# Designing a nanobody against S-adenosylmethionine decarboxylase

The target, a bacterial S-adenosylmethionine decarboxylase proenzyme: MNTVGMHCILELKGCPAHLLDDEQHILSSMARASETAMSTLLNLSSHKFEPQGVTALALLAESHISIHTWPESGYAAVDIFTCGETARPRLACEYLIEQLQAQDHTLTVLPRGNGCGCHLPLTQPEEATLWQVQN

The starting nanobody: EVQLVESGGGLVQPGGSLTLSCAASGSSFSINTMAWYRQAPGKKRELVAGIASNGLAFYMDSVKGRFTISRDNAKNSVYLQMNSLRAEDTAVYYCTAFARDSRSGPFFDYWGQGTLVTVSS

The two are predicted to dock like this:
Amino acid sequence: MNTVGMHCILELKGCPAHLLDDEQHILSSMARASETAMSTLLNLSSHKFEPQGVTALALLAESHISIHTWPESGYAAVDIFTCGETARPRLACEYLIEQLQAQDHTLTVLPRGNGCGCHLPLTQPEEATLWQVQN
Amino acid sequence: EVQLVESGGGLVQPGGSLTLSCAASGSSFSINTMAWYRQAPGKKRELVAGIASNGLAFYMDSVKGRFTISRDNAKNSVYLQMNSLRAEDTAVYYCTAFARDSRSGPFFDYWGQGTLVTVSS
């Protein structure tokens, strides 16, 4: 609607530990996820932790993709924020679910910048989570 | 549909150099990330290097500083310059391309048949 972007909060569960600890697989998956989301990859970086775990960040023209993994728990925390109307962040989520072979997942999609777009300025600080003329 | 053909593999001594080439042919709407993977006997296939359509490259840690990935979008080709080769670099190297065949269609991973690199100790 009247938002600047969409923020996908993706919880991946039951992922094989070896995939969550594979830094290069995660980097390749993030590059490909950005492409499925119709976004433009600007930078890609990662860090492999001891004894295990990966954090990776993809900088997009449309904002970002991030992932943090806990191979010991089979868990990955993913967030994908994209702005603009052409990006398809849900497609990136679907791709990552498949590439990390998650057995289960939780996806929460949050509109961002609600109430800042096409309506009359609010007379008070934004207090609603949804854009609405009334507030 | 995209077809990938690798070339440039062979036998080389430790410390030597090879350049792998991979040309994509066939029809597609876009070819996006291209990459080189390798698989040594008894090992899992692993990413060696990848390169996005805009030239952003990424590498596995053990090859940084020794290998360079590059691409020529006009020729739909990707290259891997391998320098300071070691015995542990011995593997079949596979070219991949992440592409879609139509503007609205799904993306697919396309794979070449592989080219053998042997680094004799």

Residues are numbered sequentially along each chain, not by an antibody scheme. All structures and binding effects here are computed estimates that experiments would have to confirm.

The site centred on a helical face of the target bearing Q24, L27, S28, A31, R32, E35 and T36. It also took in the target's Y95 and a loop and strand running from T40 to L44.

In the starting binder, N32 and T33 of CDR1 met target E35. CDR2 laid N54, L56 and F58 along the target's loop, strand and helix, while CDR3 brought F98, F107 and D109 to the area around target R32 and E35. Framework residues L47 and M60 rested on target Q24. Every edit below was made to the binder, starting from the running best.

## Round 1: N32G and L56F

N32G with L56F left the nanobody a stronger predicted binder. In CDR1, N32 had rested against target E35, which glycine, having no side chain, only grazed. In CDR2, L56 had touched target L41, N43 and L44, and the phenylalanine ring kept N43 and L44. Binder F98 also lost contact with target T36.

These losses do not explain the gain, and neither edit can be credited alone. Both were carried forward.

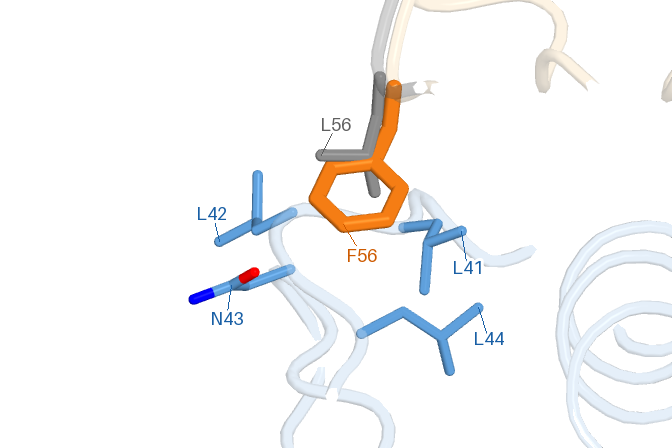
L56F beside target L41 to L44, with the old side chain gray, the new one orange and target residues blue. Dashes in these pictures mark polar contacts in a single prediction; the description keeps to bonds found in a majority of the models.

## Round 2: F56R

Predicted affinity after F56R was sharply reduced. The ring had lain on target N43 and L44, and with arginine the binder could not be placed reliably. A charged group probably suited this leucine-rich stretch poorly, since burying a charge strips away its water. F56 stayed.

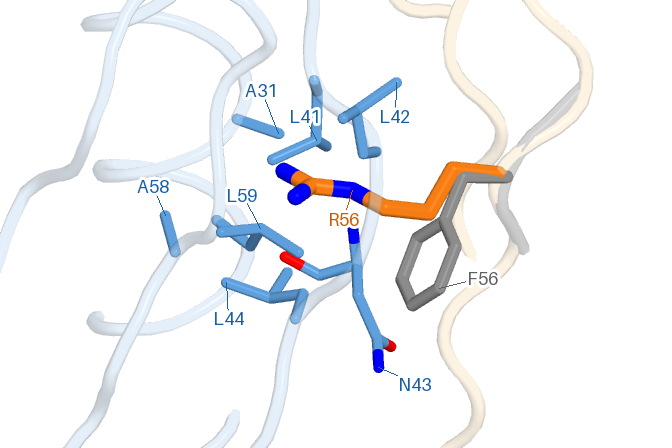
F56R laid onto the earlier pose, near target A31, L41 to L44, A58 and L59.

## Round 3: F98P

When F98P was introduced, what we saw was much looser predicted binding. In CDR3, F98 had nestled against target R32, E35 and Y95, whereas the variant had no dependable pose. Proline removes the broad aromatic surface and constrains the backbone, and either effect could have mattered. The edit was dropped.

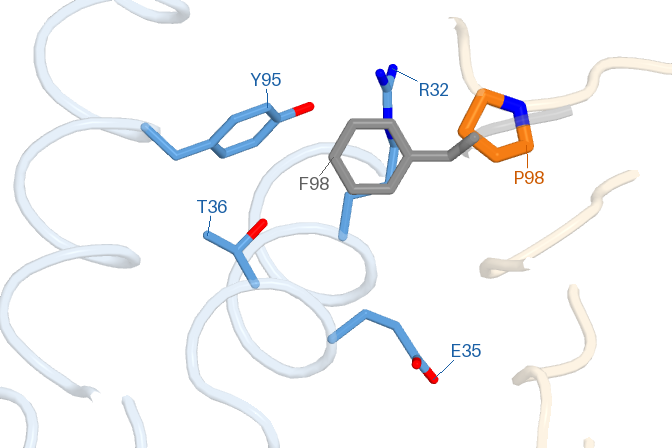
F98P with target R32, E35, T36 and Y95.

## Round 4: S53R and D109Q

The variant with S53R and D109Q was predicted to perform far worse than the running best. S53 in CDR2 had just brushed target E35, and D109 in CDR3 had formed a salt bridge with target R32. No convincing complex emerged after the edits.

Neutral glutamine cannot keep that charge pairing, and arginine may have been too bulky at position 53 despite the nearby acid. The effects could not be separated, and neither edit was kept.

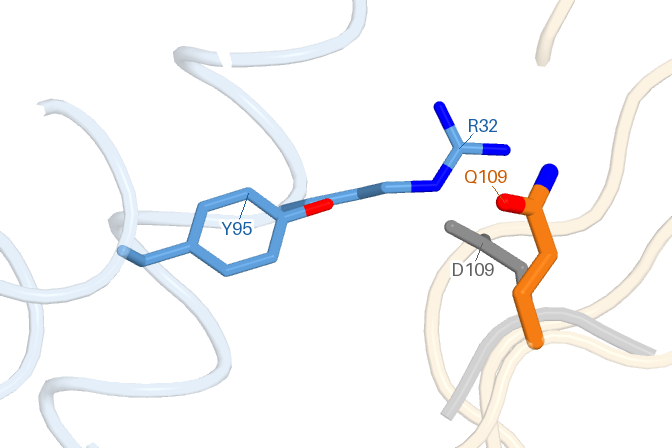
D109Q laid onto the earlier pose, beside target R32 and Y95.

## Round 5: S28N

With S28N, modelled binding came out about equal to that of the running best. Neither serine nor asparagine at this CDR1 position made lasting contact with the target, which probably explains the tolerance. Elsewhere, binder N54 gained a hydrogen bond to the backbone of target L42, while binder T33 lost contact with target R32. The edit was not adopted.

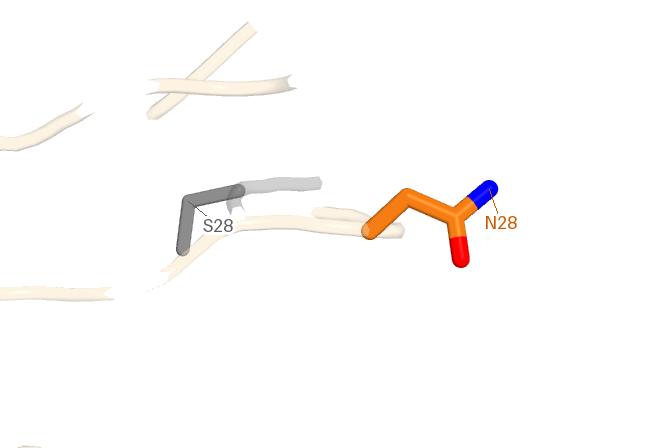
S28N with the old binder laid onto the new pose and no target residue close enough to draw.

## Round 6: T33M and F56M

Versus the running best, T33M with F56M was predicted to bind better. Methionine 33 gave up threonine's side-chain hydrogen bond to target E35 but kept the one from its backbone. It also stayed against target R32 and reached A31. Methionine 56 touched target L41 and N43, where the ring had touched N43 and L44.

Flexible, nonpolar side chains may have fitted these surfaces more closely, though each edit's share is unknown. Both joined G32 in the running best.

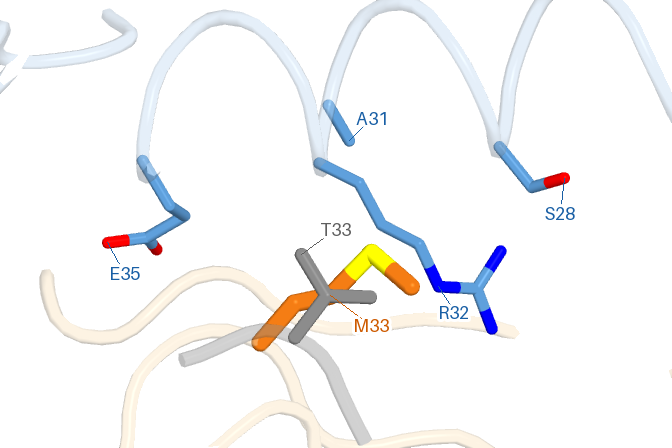
T33M with target S28, A31, R32 and E35.

## Round 7: F58V and F107T

F58V with F107T left a much weaker binder in the prediction. F58 had spanned target A31 and L44, linking helix and strand, whereas valine touched L27 instead. Threonine 107 traded the ring's packing against target E35 and T36 for a hydrogen bond to T36. The pose shifted, and binder M56 came away from target L41.

The smaller side chains probably gave up more packing than the hydrogen bond could repay. Both edits were discarded.

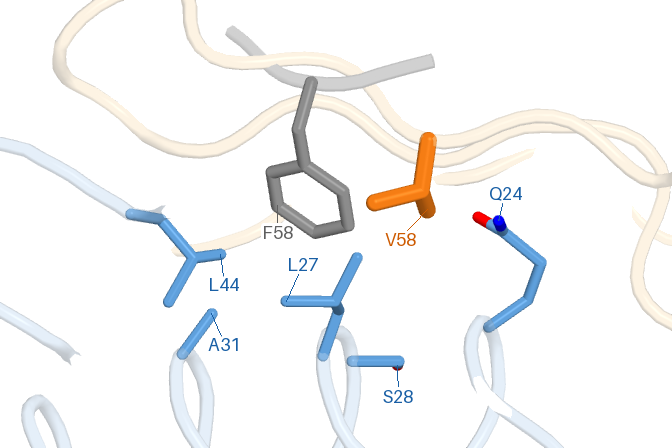
F58V with target Q24, L27, S28, A31 and L44.

## Round 8: M33D and Y59F

Computed affinity after M33D and Y59F fell steeply. M33 had covered target A31 and R32, while Y59 in CDR2 had no persistent contact. The variant gave no trustworthy pose. Aspartate is the likelier cause, since it would replace nonpolar surface with a negative charge near target E35, but it was not tested alone. Neither edit was retained.

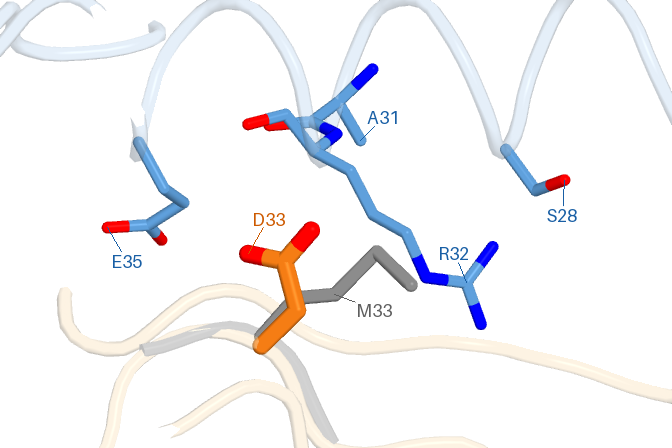
M33D laid onto the earlier pose, with target S28, A31, R32 and E35.

## Round 9: F98S

Introducing F98S gave far looser predicted binding. Serine still touched target R32 and made a hydrogen bond to E35, but the ring's packing against target E35 and Y95 was gone. Together with F98P, this single edit suggests that the position needed a large, flat side chain, for which a new polar contact was no substitute. F98 stayed.

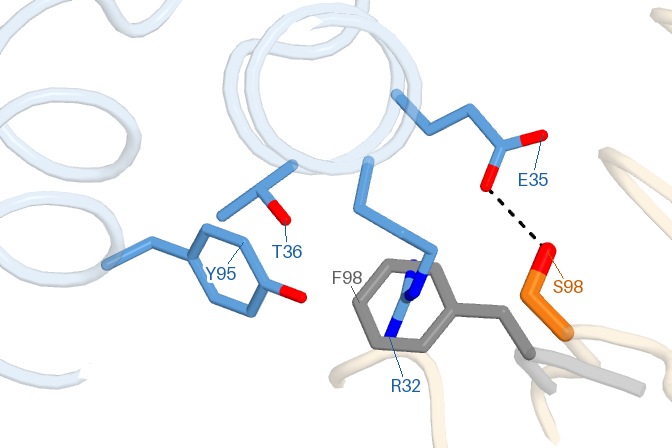
F98S with target R32, E35, T36 and Y95.

## Round 10: Y59Q and F107R

The variant with Y59Q and F107R was predicted to perform on par with the running best. Position 59 still had no steady partner. Arginine 107 only skimmed target E35, where phenylalanine had rested on E35 and T36.

The ring at 107 therefore seemed replaceable, which points toward F58V as the main problem in round 7 without proving it. The running best was unchanged.

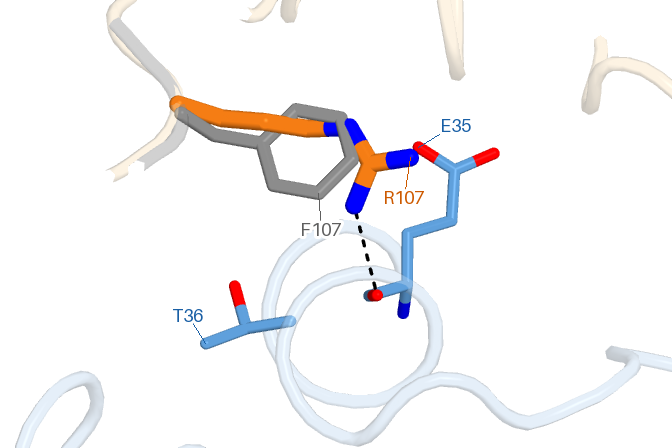
F107R with target E35 and T36.

## Round 11: M33S and D109G

With M33S and D109G, predicted binding came out far weaker than for the running best, and the binder's placement was uncertain. Both original side chains had leaned on target R32, with M33 also reaching target A31 and D109 supplying the salt bridge. Shrinking them together probably loosened the hold on that part of the helix. Both edits were set aside.

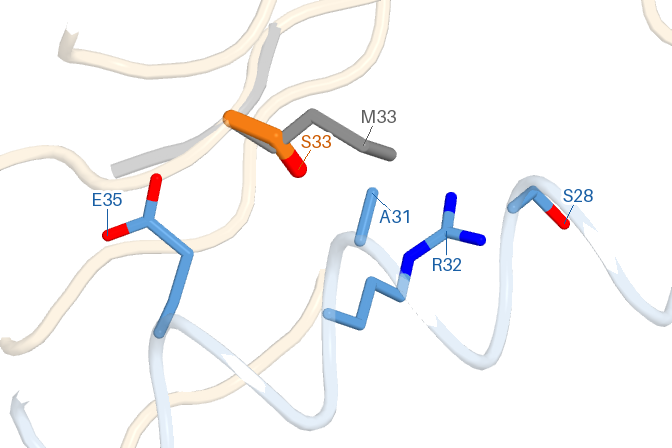
M33S laid onto the earlier pose, with target S28, A31, R32 and E35.

## Round 12: M33L

Versus the running best, M33L bound better in the model. Like methionine, leucine lay against target A31 and R32 and hydrogen-bonded through its backbone to E35, so these contacts do not explain the gain. Leucine is branched and less flexible, and may have fitted more snugly or lost less freedom on binding. L33 was carried forward with G32 and M56.

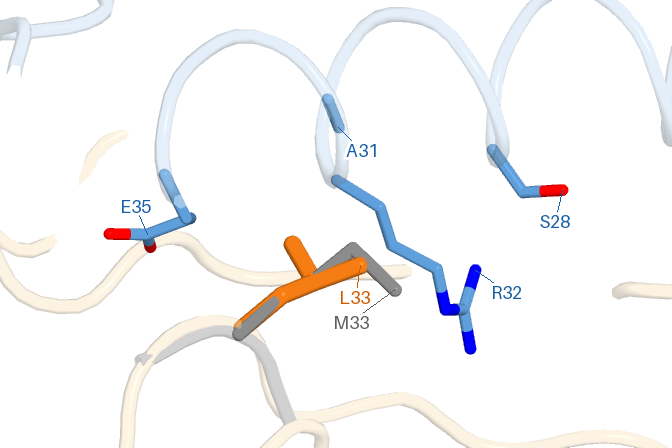
M33L with target S28, A31, R32 and E35.

## Round 13: A52Y

A52Y left the nanobody a far weaker predicted binder. In CDR2, alanine had touched target L41. Tyrosine kept that contact, added packing against target A31 and E35, and hydrogen-bonded to the backbone of A31.

Its neighbours, however, lost ground. Binder L33 parted from target A31, and binder S53 lost the backbone and side-chain hydrogen bonds that it made to target E35 in the running best. The large ring apparently displaced more valuable interactions than it supplied, so an edit must be judged across the whole interface. A52 stayed.

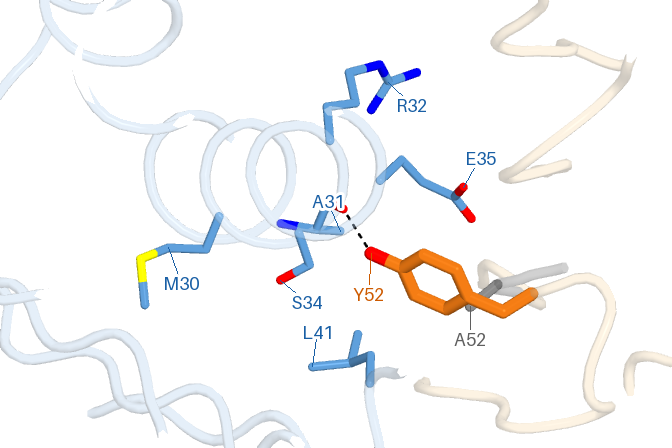
A52Y with target M30, A31, R32, S34, E35 and L41.

## Round 14: L33R and F98H

Expected affinity after L33R and F98H was greatly reduced, and no reliable bound arrangement was found. Arginine would put a positive charge where leucine had met target A31 and R32. Histidine would offer target R32, E35 and Y95 a smaller, more polar ring. Either could have been responsible, and neither was kept.

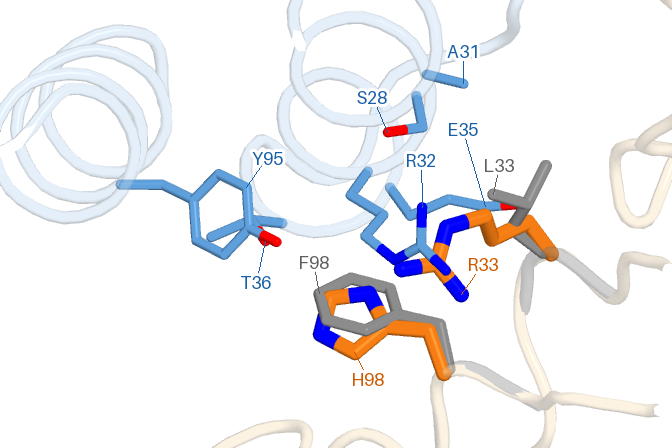
L33R and F98H laid onto the earlier pose, with target S28, A31, R32, E35, T36 and Y95.

## Round 15: L33A and S53Y

Once L33A and S53Y were introduced, we saw much looser modelled binding, with no well-defined pose. Alanine probably could not match leucine's reach to target A31 and R32, and tyrosine may have been too large to preserve serine's hydrogen bonding to target E35. The pair was dropped, with its separate effects unresolved.

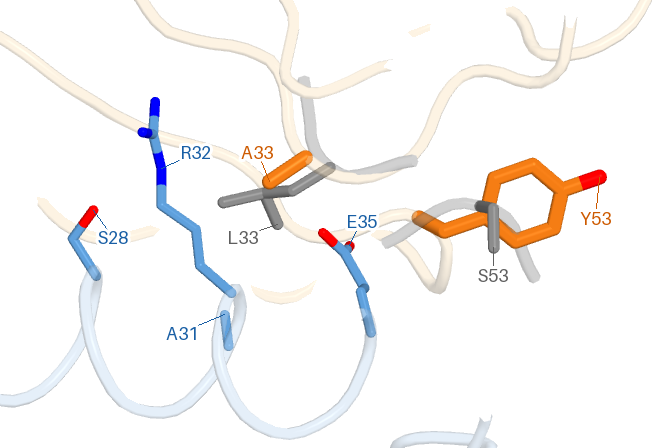
L33A and S53Y with target S28, A31, R32 and E35.

## Round 16: N54Y and F58N

Against the target, the variant with N54Y and F58N was predicted to perform far worse than the running best. Tyrosine 54 still touched target T40 but lost asparagine's hydrogen bond to the backbone of target L41. Asparagine 58 hardly reached target L44 and no longer met A31. CDR2 thus gave up both a polar anchor and nonpolar packing, and either loss may have mattered. Neither edit was adopted.

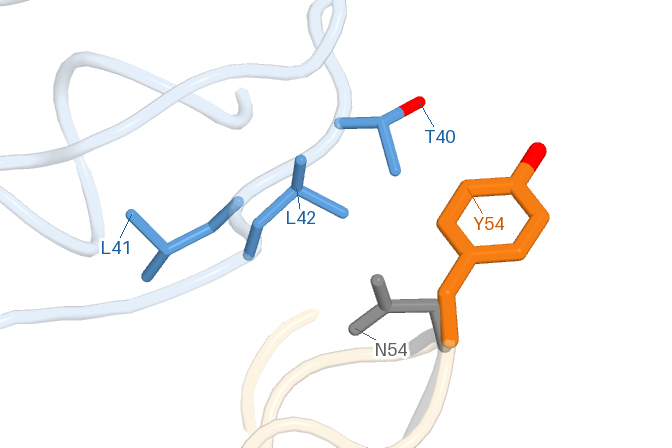
N54Y with target T40, L41 and L42.

## Round 17: F98Y

With F98Y, computed binding came out about level with the running best. Tyrosine preserved the ring's contacts with target R32, E35 and Y95 and added a hydrogen bond to target T36. That bond brought no clear benefit, perhaps because the hydroxyl merely exchanged water for a protein partner. F98 was retained.

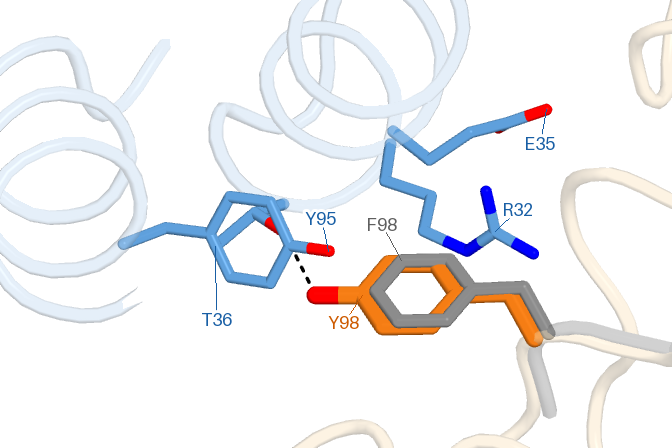
F98Y with target R32, E35, T36 and Y95.

## The final design

The overall best was the design from round 12: EVQLVESGGGLVQPGGSLTLSCAASGSSFSIGLMAWYRQAPGKKRELVAGIASNGMAFYMDSVKGRFTISRDNAKNSVYLQMNSLRAEDTAVYYCTAFARDSRSGPFFDYWGQGTLVTVSS

It differed from the start by N32G, T33L and L56M. It was predicted to bind far better than the starting nanobody, and its interface was modelled with confidence.

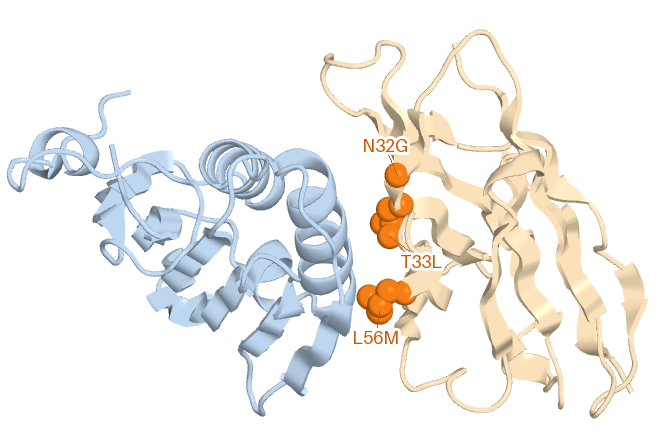
The final complex, with the target pale blue, the binder pale orange and side chains that differ from the start as orange spheres.

## What this target wants from a binder

The predictions favored nonpolar packing along the target helix. Binder position 33 did best with leucine against target A31 and R32, while small or charged replacements, always tested with another edit, fared badly. Binder position 98 called for phenylalanine or tyrosine against target R32, E35 and Y95, and tolerated neither serine nor proline.

In CDR2, the predictions favored a small alanine at 52 and an uncharged, hydrophobic residue such as methionine at 56, beside target L41 to N43. Paired edits also supported, less directly, keeping binder F58 across target A31 and L44, along with the polar anchors: binder S53 to target E35, binder N54 to the backbone of target L41, and binder D109 to target R32. Binder positions 28, 59 and 107 each accepted a substitution with little predicted effect.

The changes to avoid, by these predictions, were bulk at 52, arginine at 56, and loss of the ring at 98 or, probably, at 58. A new hydrogen bond did not make up for lost packing or displaced neighbours.